Scientist: A phenylalanine in a loop of the target stands out at this site. The target is elongation factor 1-beta from the TACK group, or possibly one domain of it: MGKVLVLVRLLPEDVETTPETLLERVKEKLPEIYEVLRHQAEPIAFGLQALRMIIAMPEEYIGGTNELEEILSQVQGVSQVDVLNVSRAL

The starting design is an 89-residue minibinder: NILEGVSPEAERVIREIFRLLLEALRHFTPREARTLYRINYRSVEKMARAGDLRKLRKWLRIVERDYREVMRAVRRGEPLPPRMQFLRR

The predicted pose of the binder on its target:
């Protein structure tokens, strides 16, 4: 019984929304079936910083990453959600 | 209007921020440019409404630094730094 590892990147709505703030809000809203394994702030350009996360979810969830993306897009201060990679953990 | 009600000094800073930003954004994809513009506009608008000239000047320095990096790559005929190529759809 394995897990799926999803590498996601969140872009903020503005610069006042820091990667740390986004992470706190993600952890508050994310259902318990999802686990944030790692996170990192990513400087991009012109004041934009993104939050990168590796999120584990159960392999048996048929919806794939679409449900995760919808949840993350509804987190306050998130303007864009990008799934960068999906892999299976053994 | 982002300039409405701002001091003359704040206006000069804001105009310079967007002058540099818009020139640099010509070298990004349309989606990247829209994202960077939107975030900068919202952030600068908040600083302007708060009358926070110190934050506006700090923001100008951030924009200047990245502008120089973009234009350096452009003049050398090189791709933008990989971190700046952040949208792939």
């Amino acid at each position: 019984m394995g897990k799926v590892l999803v590498l996601v990147r969140l872009l903020p709505e503005d610069v006042e929304t820091t990667p740390e703030t986004l992470l706190e809000r993600v952890k508050e809203k994310l259902p318990e079936i999802y686990e944030v394994l790692r996170h990192q702030a990513e400087p991009i350009a012109f004041g934009l910083q993104a939050l990168r996360m590796i999120i584990a979810m159960p392999e048996e969830y048929i919806g794939g990453t679409n449900e995760l993306e919808e949840i993350l897009s509804q987190v306050q201060g998130v303007s864009q959600v990008d799934v960068l990679n999906v892999s299976r953990a053994l | 209007n982002i300039l409405e009600g701002v001091s003359p000094e704040a206006e000069r800073v804001i105009r310079e921020i967007f002058r540099l930003l818009l020139e640099a954004l010509r070298h990004f994809t349309p989606r990247e440019a829209r994202t960077l513009y939107r975030i900068n506009y919202r952030s600068v608008e908040k600083m302007a409404r708060a009358g926070d000239l110190r934050k506006l000047r700090k923001w100008l320095r951030i924009v200047e630094r990245d502008y120089r990096e973009v234009m350096r790559a452009v003049r050398r005929g090189e791709p933008l730094p990989p971190r700046m190529q952040f949208l792939r759809r």

How do they meet?

Colleague: All the structures and outcomes here are computer predictions, not measurements. The binder's three helices surround the target's Phe46. Its second helix also runs past the target's acidic loop, Glu13 to Glu16, and its tail lies against the target's strands. Each variant is compared with the template, the best design so far.

Scientist: Does Leu87 to Phe hurt binding?

Colleague: No, it is predicted to help. In the binder's tail, Leu87 only grazes the target's Arg9, Gln80 and Asp82, whereas the ring rests against Gln80. Binder Leu36 meanwhile loses contact with target Phe46, so the contacts don't clearly explain the gain. This variant becomes the template.

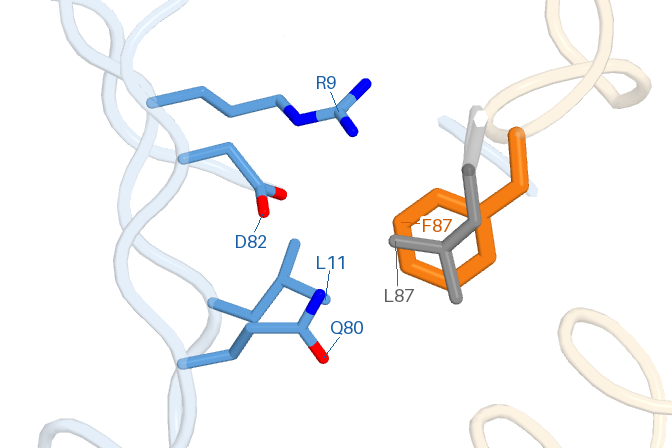
Leu87 to Phe near target Arg9, Leu11, Gln80 and Asp82, with the old side chain gray, the new one orange and target residues blue. Dashes in these pictures mark polar contacts in a single prediction; the text follows the consensus of the predictions, so the two can differ.

Scientist: Does Lys46 to Arg make it a weaker binder?

Colleague: Yes, far weaker in the prediction. The binder's Lys46, in the second helix, lies against target Asp14 and forms a salt bridge with it. Arginine loses both interactions and just brushes target Glu16, while binder Arg31 loses its salt bridge to target Asp82. The charge is the same, so the side chain's shape probably matters. Lysine stays.

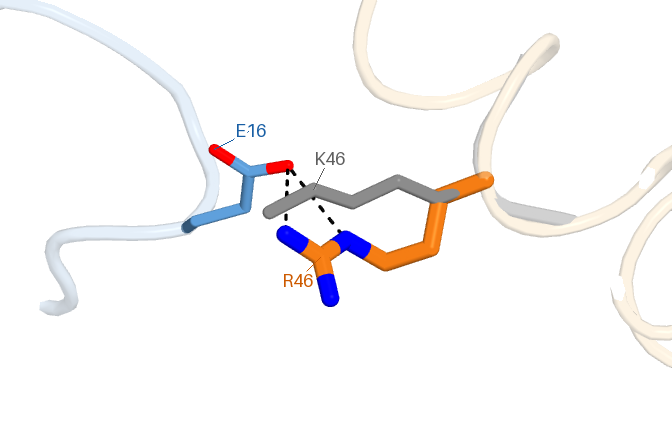
Lys46 to Arg near target Glu16, with the old binder laid onto the new pose.

Scientist: I'd welcome your opinion on whether Arg31 to Met with Val70 to Thr pushes affinity up or down.

Colleague: Computed affinity goes sharply down. Methionine, in the second helix, cannot keep Arg31's salt bridge to target Asp82. In the third helix, the more polar threonine hardly reaches target Phe46, which valine touches. Binder Lys55 also loses its salt bridge to target Glu16. Neither substitution can be blamed alone, and both are dropped.

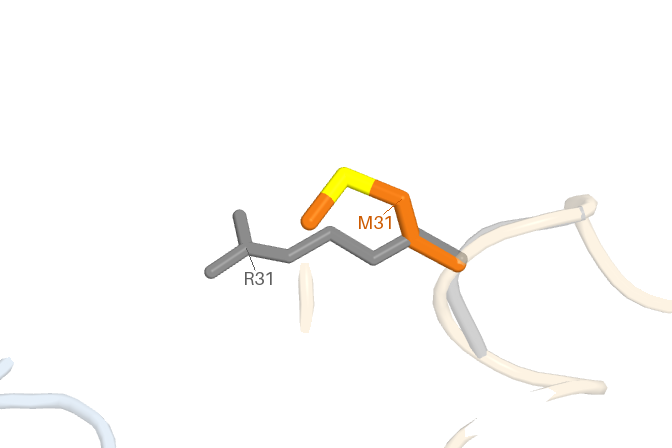
Arg31 to Met, with the old binder laid onto the new pose and no target residue close enough to draw.

Scientist: What are Arg34 to Glu and Pro82 to Glu together likely to do to binding?

Colleague: Likely enhance it. Neither binder position, in the second helix and the tail respectively, holds a steady target contact before or after. Binder Arg38 gains a hydrogen bond to target Ser79, so the effect may be indirect, and the credit can't be divided. Both enter the template.

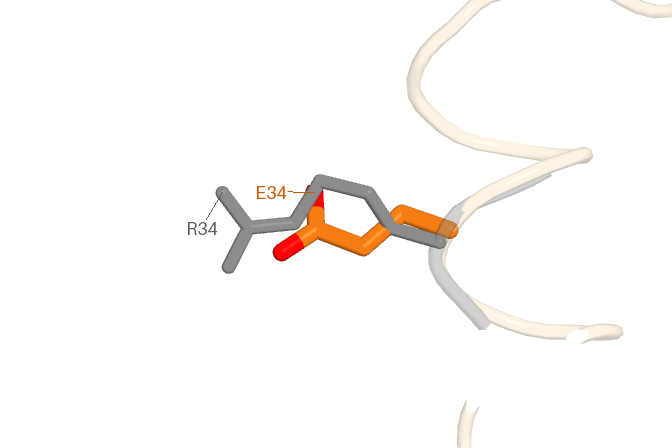
Arg34 to Glu, with no target residue close enough to draw.

Scientist: Should Trp59 to Leu go into the affinity-maturation round?

Colleague: Yes, it boosts predicted binding. The tryptophan, in the third helix, covers target Val15, Phe46 and Gly47, while leucine only skims Val15 and Phe46. However, binder Met47 and Lys55 now lean on target Glu16, and binder Lys46 takes over from Arg42 in pairing with target Glu13. Less bulk may let the acidic loop settle against the binder. Leu59 joins the template.

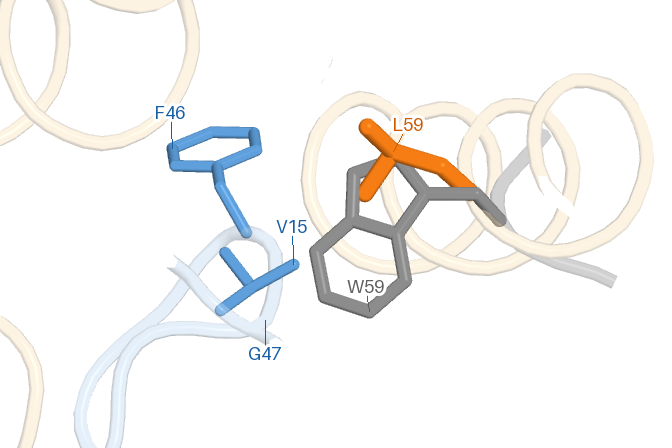
Trp59 to Leu beside target Val15, Phe46 and Gly47.

Scientist: Does Leu21 to Phe with Asp66 to Asn strengthen or weaken the complex?

Colleague: It does neither in the prediction. In the first helix, phenylalanine touches target Phe46 as leucine does. In the third, asparagine keeps Asp66's contact with Phe46 and the hydrogen bond to its backbone, which suggests the charge is dispensable. The template is unchanged.

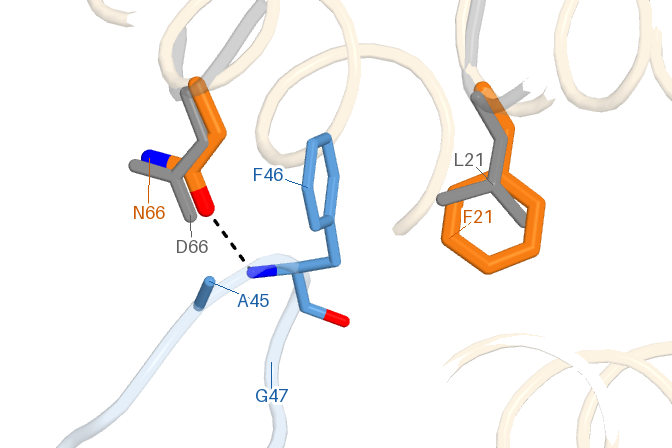
Asp66 to Asn and Leu21 to Phe near target Ala45, Phe46 and Gly47.

Scientist: Does Asp66 to Leu hurt binding?

Colleague: Yes, the predicted loss is large. Leucine still touches target Phe46 but cannot hydrogen-bond to its backbone, and binder Ala24 and Phe28 lose their hold on that residue too. Since asparagine is tolerated, the polar bond seems to be what seats this loop. Asp66 stays.

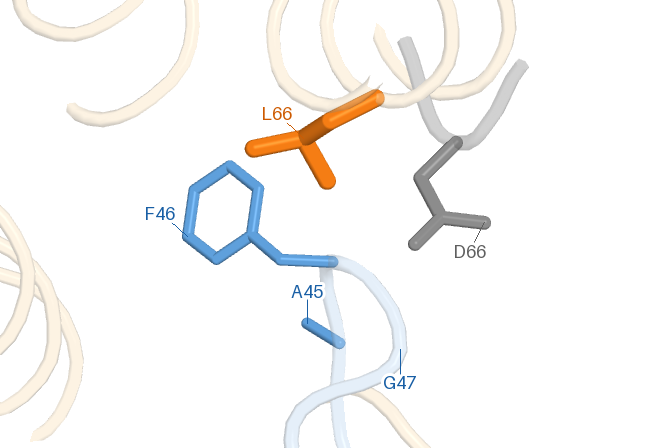
Asp66 to Leu near target Ala45, Phe46 and Gly47.

Scientist: Does Val63 to Phe make it a weaker binder?

Colleague: No, modelled binding is about the same. Either side chain contacts target Phe46 from the third helix. Binder Val70 gains contact with Phe46, but binder Leu36 loses it along with target Ala45, so the extra bulk seems only to redistribute the packing. Valine stays.

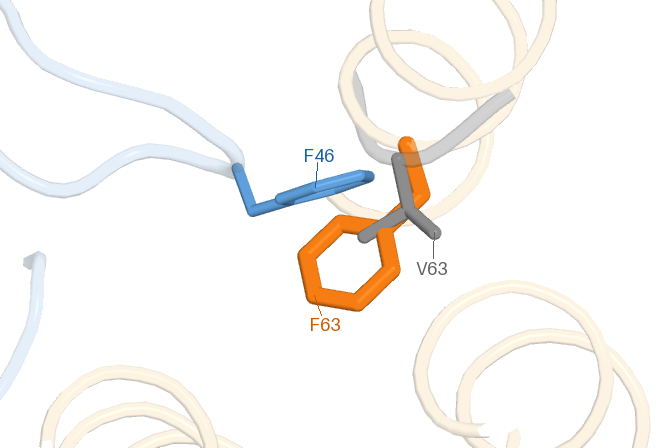
Val63 to Phe beside target Phe46.

Scientist: In your opinion, does Ser43 to Tyr push affinity up or down?

Colleague: Far down, by the prediction. Ser43, in the second helix, sits against target Val15 and hydrogen-bonds to its backbone. Tyrosine touches Val15 and Glu16 but loses that bond. Binder Arg31 and Arg38 also lose their polar links to the target's strands. A short side chain is probably needed to place the hydroxyl, so serine remains.

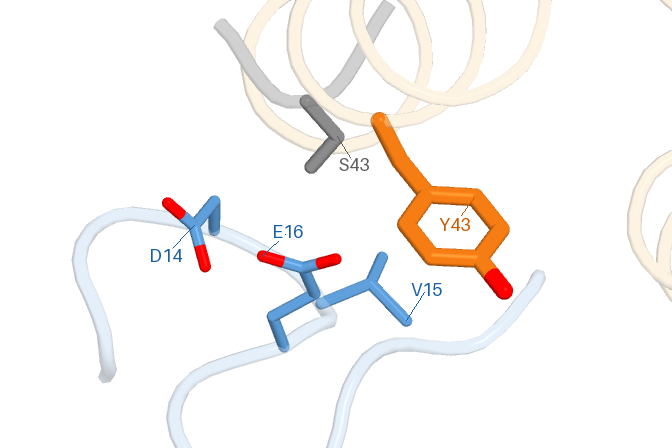
Ser43 to Tyr beside target Asp14, Val15 and Glu16.

Scientist: What's Leu36 to Thr with Arg42 to Tyr likely to do?

Colleague: Likely nothing much. Both are in the second helix. Leu36 touches target Ala45, Phe46 and Leu48, and threonine keeps only Phe46. Tyrosine rests on target Glu13, which Arg42 merely grazes. The effects may cancel, or both may be small. Neither is carried forward.

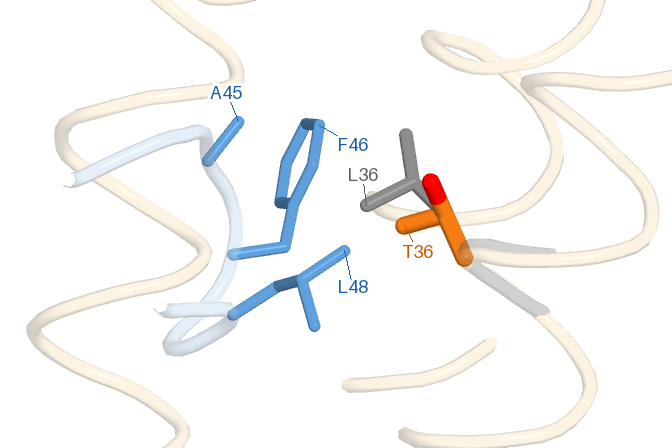
Leu36 to Thr near target Ala45, Phe46 and Leu48.

Scientist: Should Ser43 to Glu with Tyr67 to Asn go into the maturation round?

Colleague: No, the pair badly undermines predicted binding. Glutamate still touches target Val15 but loses serine's backbone bond, and it brings negative charge to an acidic loop. Binder position 67, in the third helix, has only marginal contact with target Phe46 either way. The binder shifts, and its Lys46 loses the salt bridge to target Glu13. The earlier tyrosine variant makes position 43 the likelier cause, though this pair can't prove it.

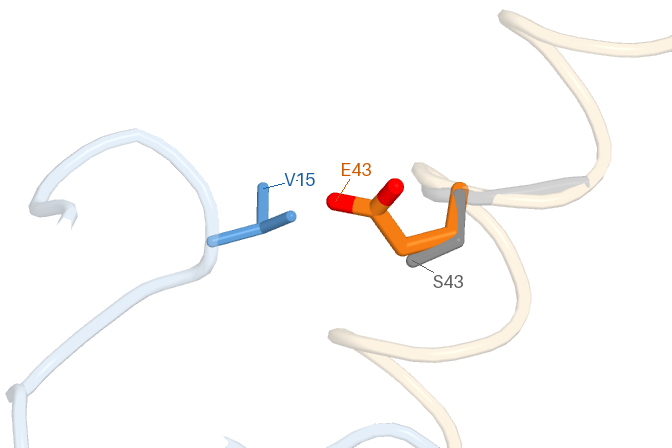
Ser43 to Glu beside target Val15, with the old binder laid onto the new pose.

Scientist: Does Val70 to Ala strengthen or weaken the complex?

Colleague: Neither, as modelled. In the current template Val70 scarcely reaches target Phe46, so alanine gives up little by having no steady contact. That hints that Arg31 to Met caused the earlier paired loss, although both the template and the replacement at 70 differ. Valine stays.

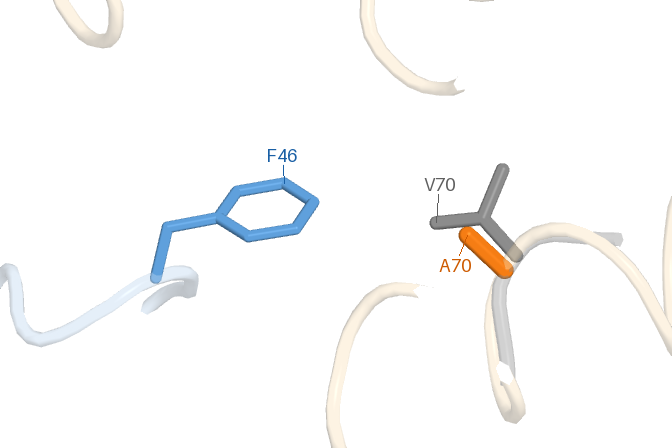
Val70 to Ala near target Phe46.

Scientist: Does Leu36 to Tyr hurt binding?

Colleague: Yes, predicted binding falls. Tyrosine keeps leucine's contacts with target Ala45, Phe46 and Leu48 and adds Ile44. But binder Val63 loses contact with target Phe46, Arg83 its packing against Ile44, and Lys46 its packing against Asp14. The ring may crowd its neighbours, which would fit the tolerance of smaller threonine. Leucine stays.

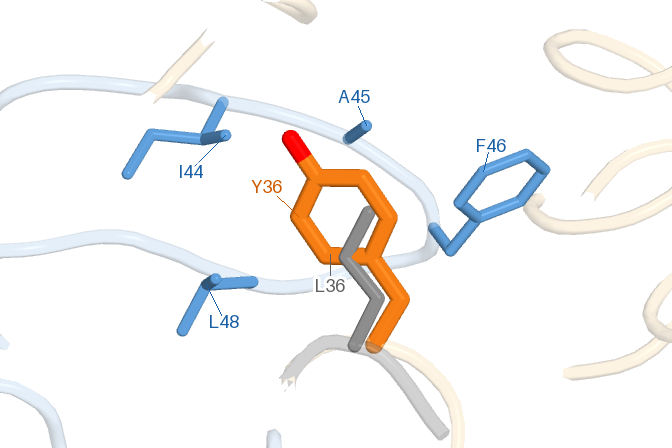
Leu36 to Tyr beside target Ile44, Ala45, Phe46 and Leu48.

Scientist: Does Asn40 to Asp make it a weaker binder?

Colleague: Yes, far weaker by prediction. Asn40, in the second helix, hydrogen-bonds to the backbone of target Phe46. With aspartate the binder can't be placed reliably, so there are no new contacts to interpret. Aspartate lacks the amide's hydrogen-bond donor and adds negative charge near the acidic loop, and either could be responsible. Asparagine stays.

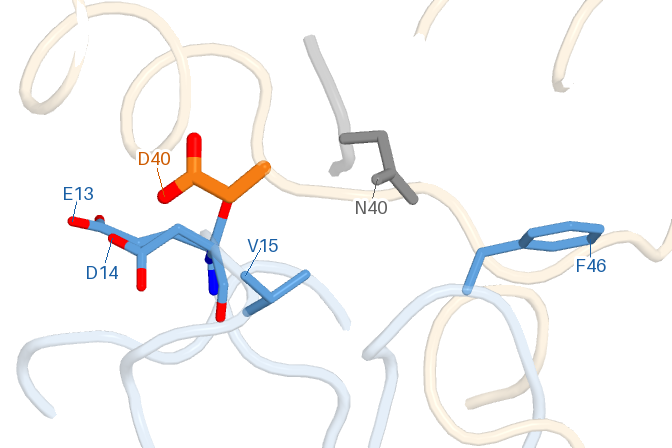
Asn40 to Asp, laid onto the earlier design's pose, near target Glu13, Asp14, Val15 and Phe46.

Scientist: Would you say Phe87 to Gly pushes affinity up or down?

Colleague: Neither direction, the prediction suggests. By now the ring lies against target Arg9, and glycine makes no lasting contact. So this template apparently doesn't depend on the ring, despite its earlier advantage over leucine. Phe87 is kept.

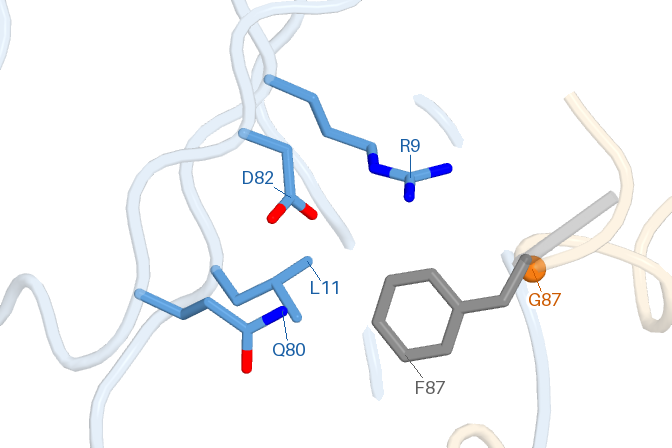
Phe87 to Gly near target Arg9, Leu11, Gln80 and Asp82.

Scientist: What's Leu25 to Ile with Val70 to Ile likely to do?

Colleague: Likely very little. Binder position 25, in the first helix, stays at the fringe of target Phe46. Ile70 reaches that residue better than valine, while binder Phe86 loses contact with target Leu48. More packing at the pocket's edge brings no evident gain, and the template stands.

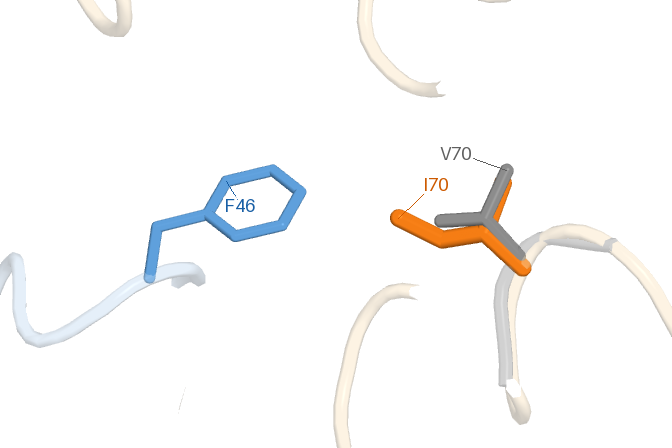
Val70 to Ile beside target Phe46.

Scientist: Should Lys55 to Met go into the maturation round?

Colleague: It's optional, as predicted binding is essentially unaffected. Methionine, in the third helix, keeps lysine's packing against target Glu16 but loses the salt bridge, and binder Asp52 now sits close to that like charge. This salt bridge seems expendable. The template keeps lysine.

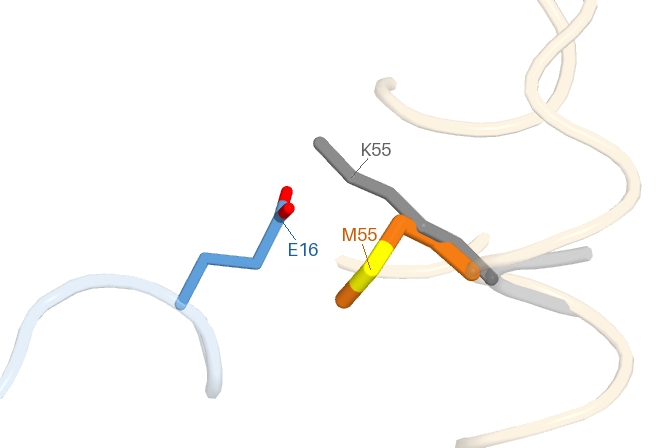
Lys55 to Met beside target Glu16.

Scientist: Which design is best overall?

Colleague: The one carrying Arg34 to Glu, Trp59 to Leu, Pro82 to Glu and Leu87 to Phe. It is predicted to bind far better than the start, with a confidently modelled interface: NILEGVSPEAERVIREIFRLLLEALRHFTPREAETLYRINYRSVEKMARAGDLRKLRKLLRIVERDYREVMRAVRRGEPLPERMQFFRR

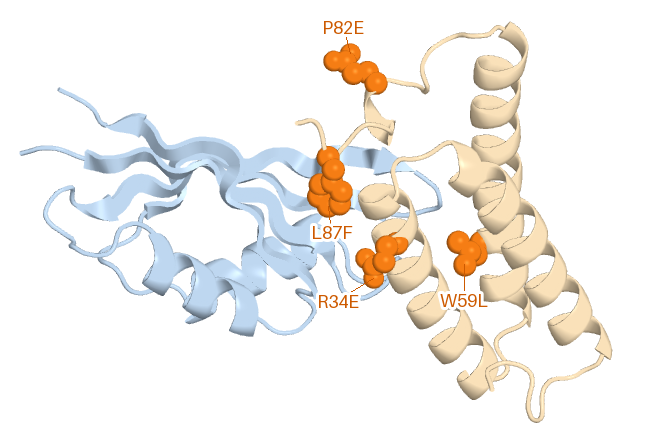
The final complex, with the target pale blue, the binder pale orange and side chains that differ from the start as orange spheres.

Scientist: So what does this target want from a binder?

Colleague: The predictions favor a hydrophobic pocket around target Phe46, lined by binder Leu21, Ala24, Phe28, Leu36, Ile62 and Val63, with polar side chains holding that residue's backbone: asparagine at 40, and aspartate or asparagine at 66. At the target's acidic loop they favor a small serine at 43 bonding to the Val15 backbone, lysine at 46 pairing with Glu13 and Asp14, and leucine over tryptophan at 59.

Along the strands, the best model has binder Arg31 pairing with target Asp82, Arg38 bonding to Ser79 and Gln80, and Arg83 and Phe86 holding Ile44 and Arg9, though none of these is substituted alone. Binder positions 55, 63, 70 and 87 allow some latitude. The predictions argue against tyrosine at 36, arginine at 46, acids at 40 and probably 43, and above all trading a hydrogen bond to the target's backbone for more bulk or hydrophobic contact.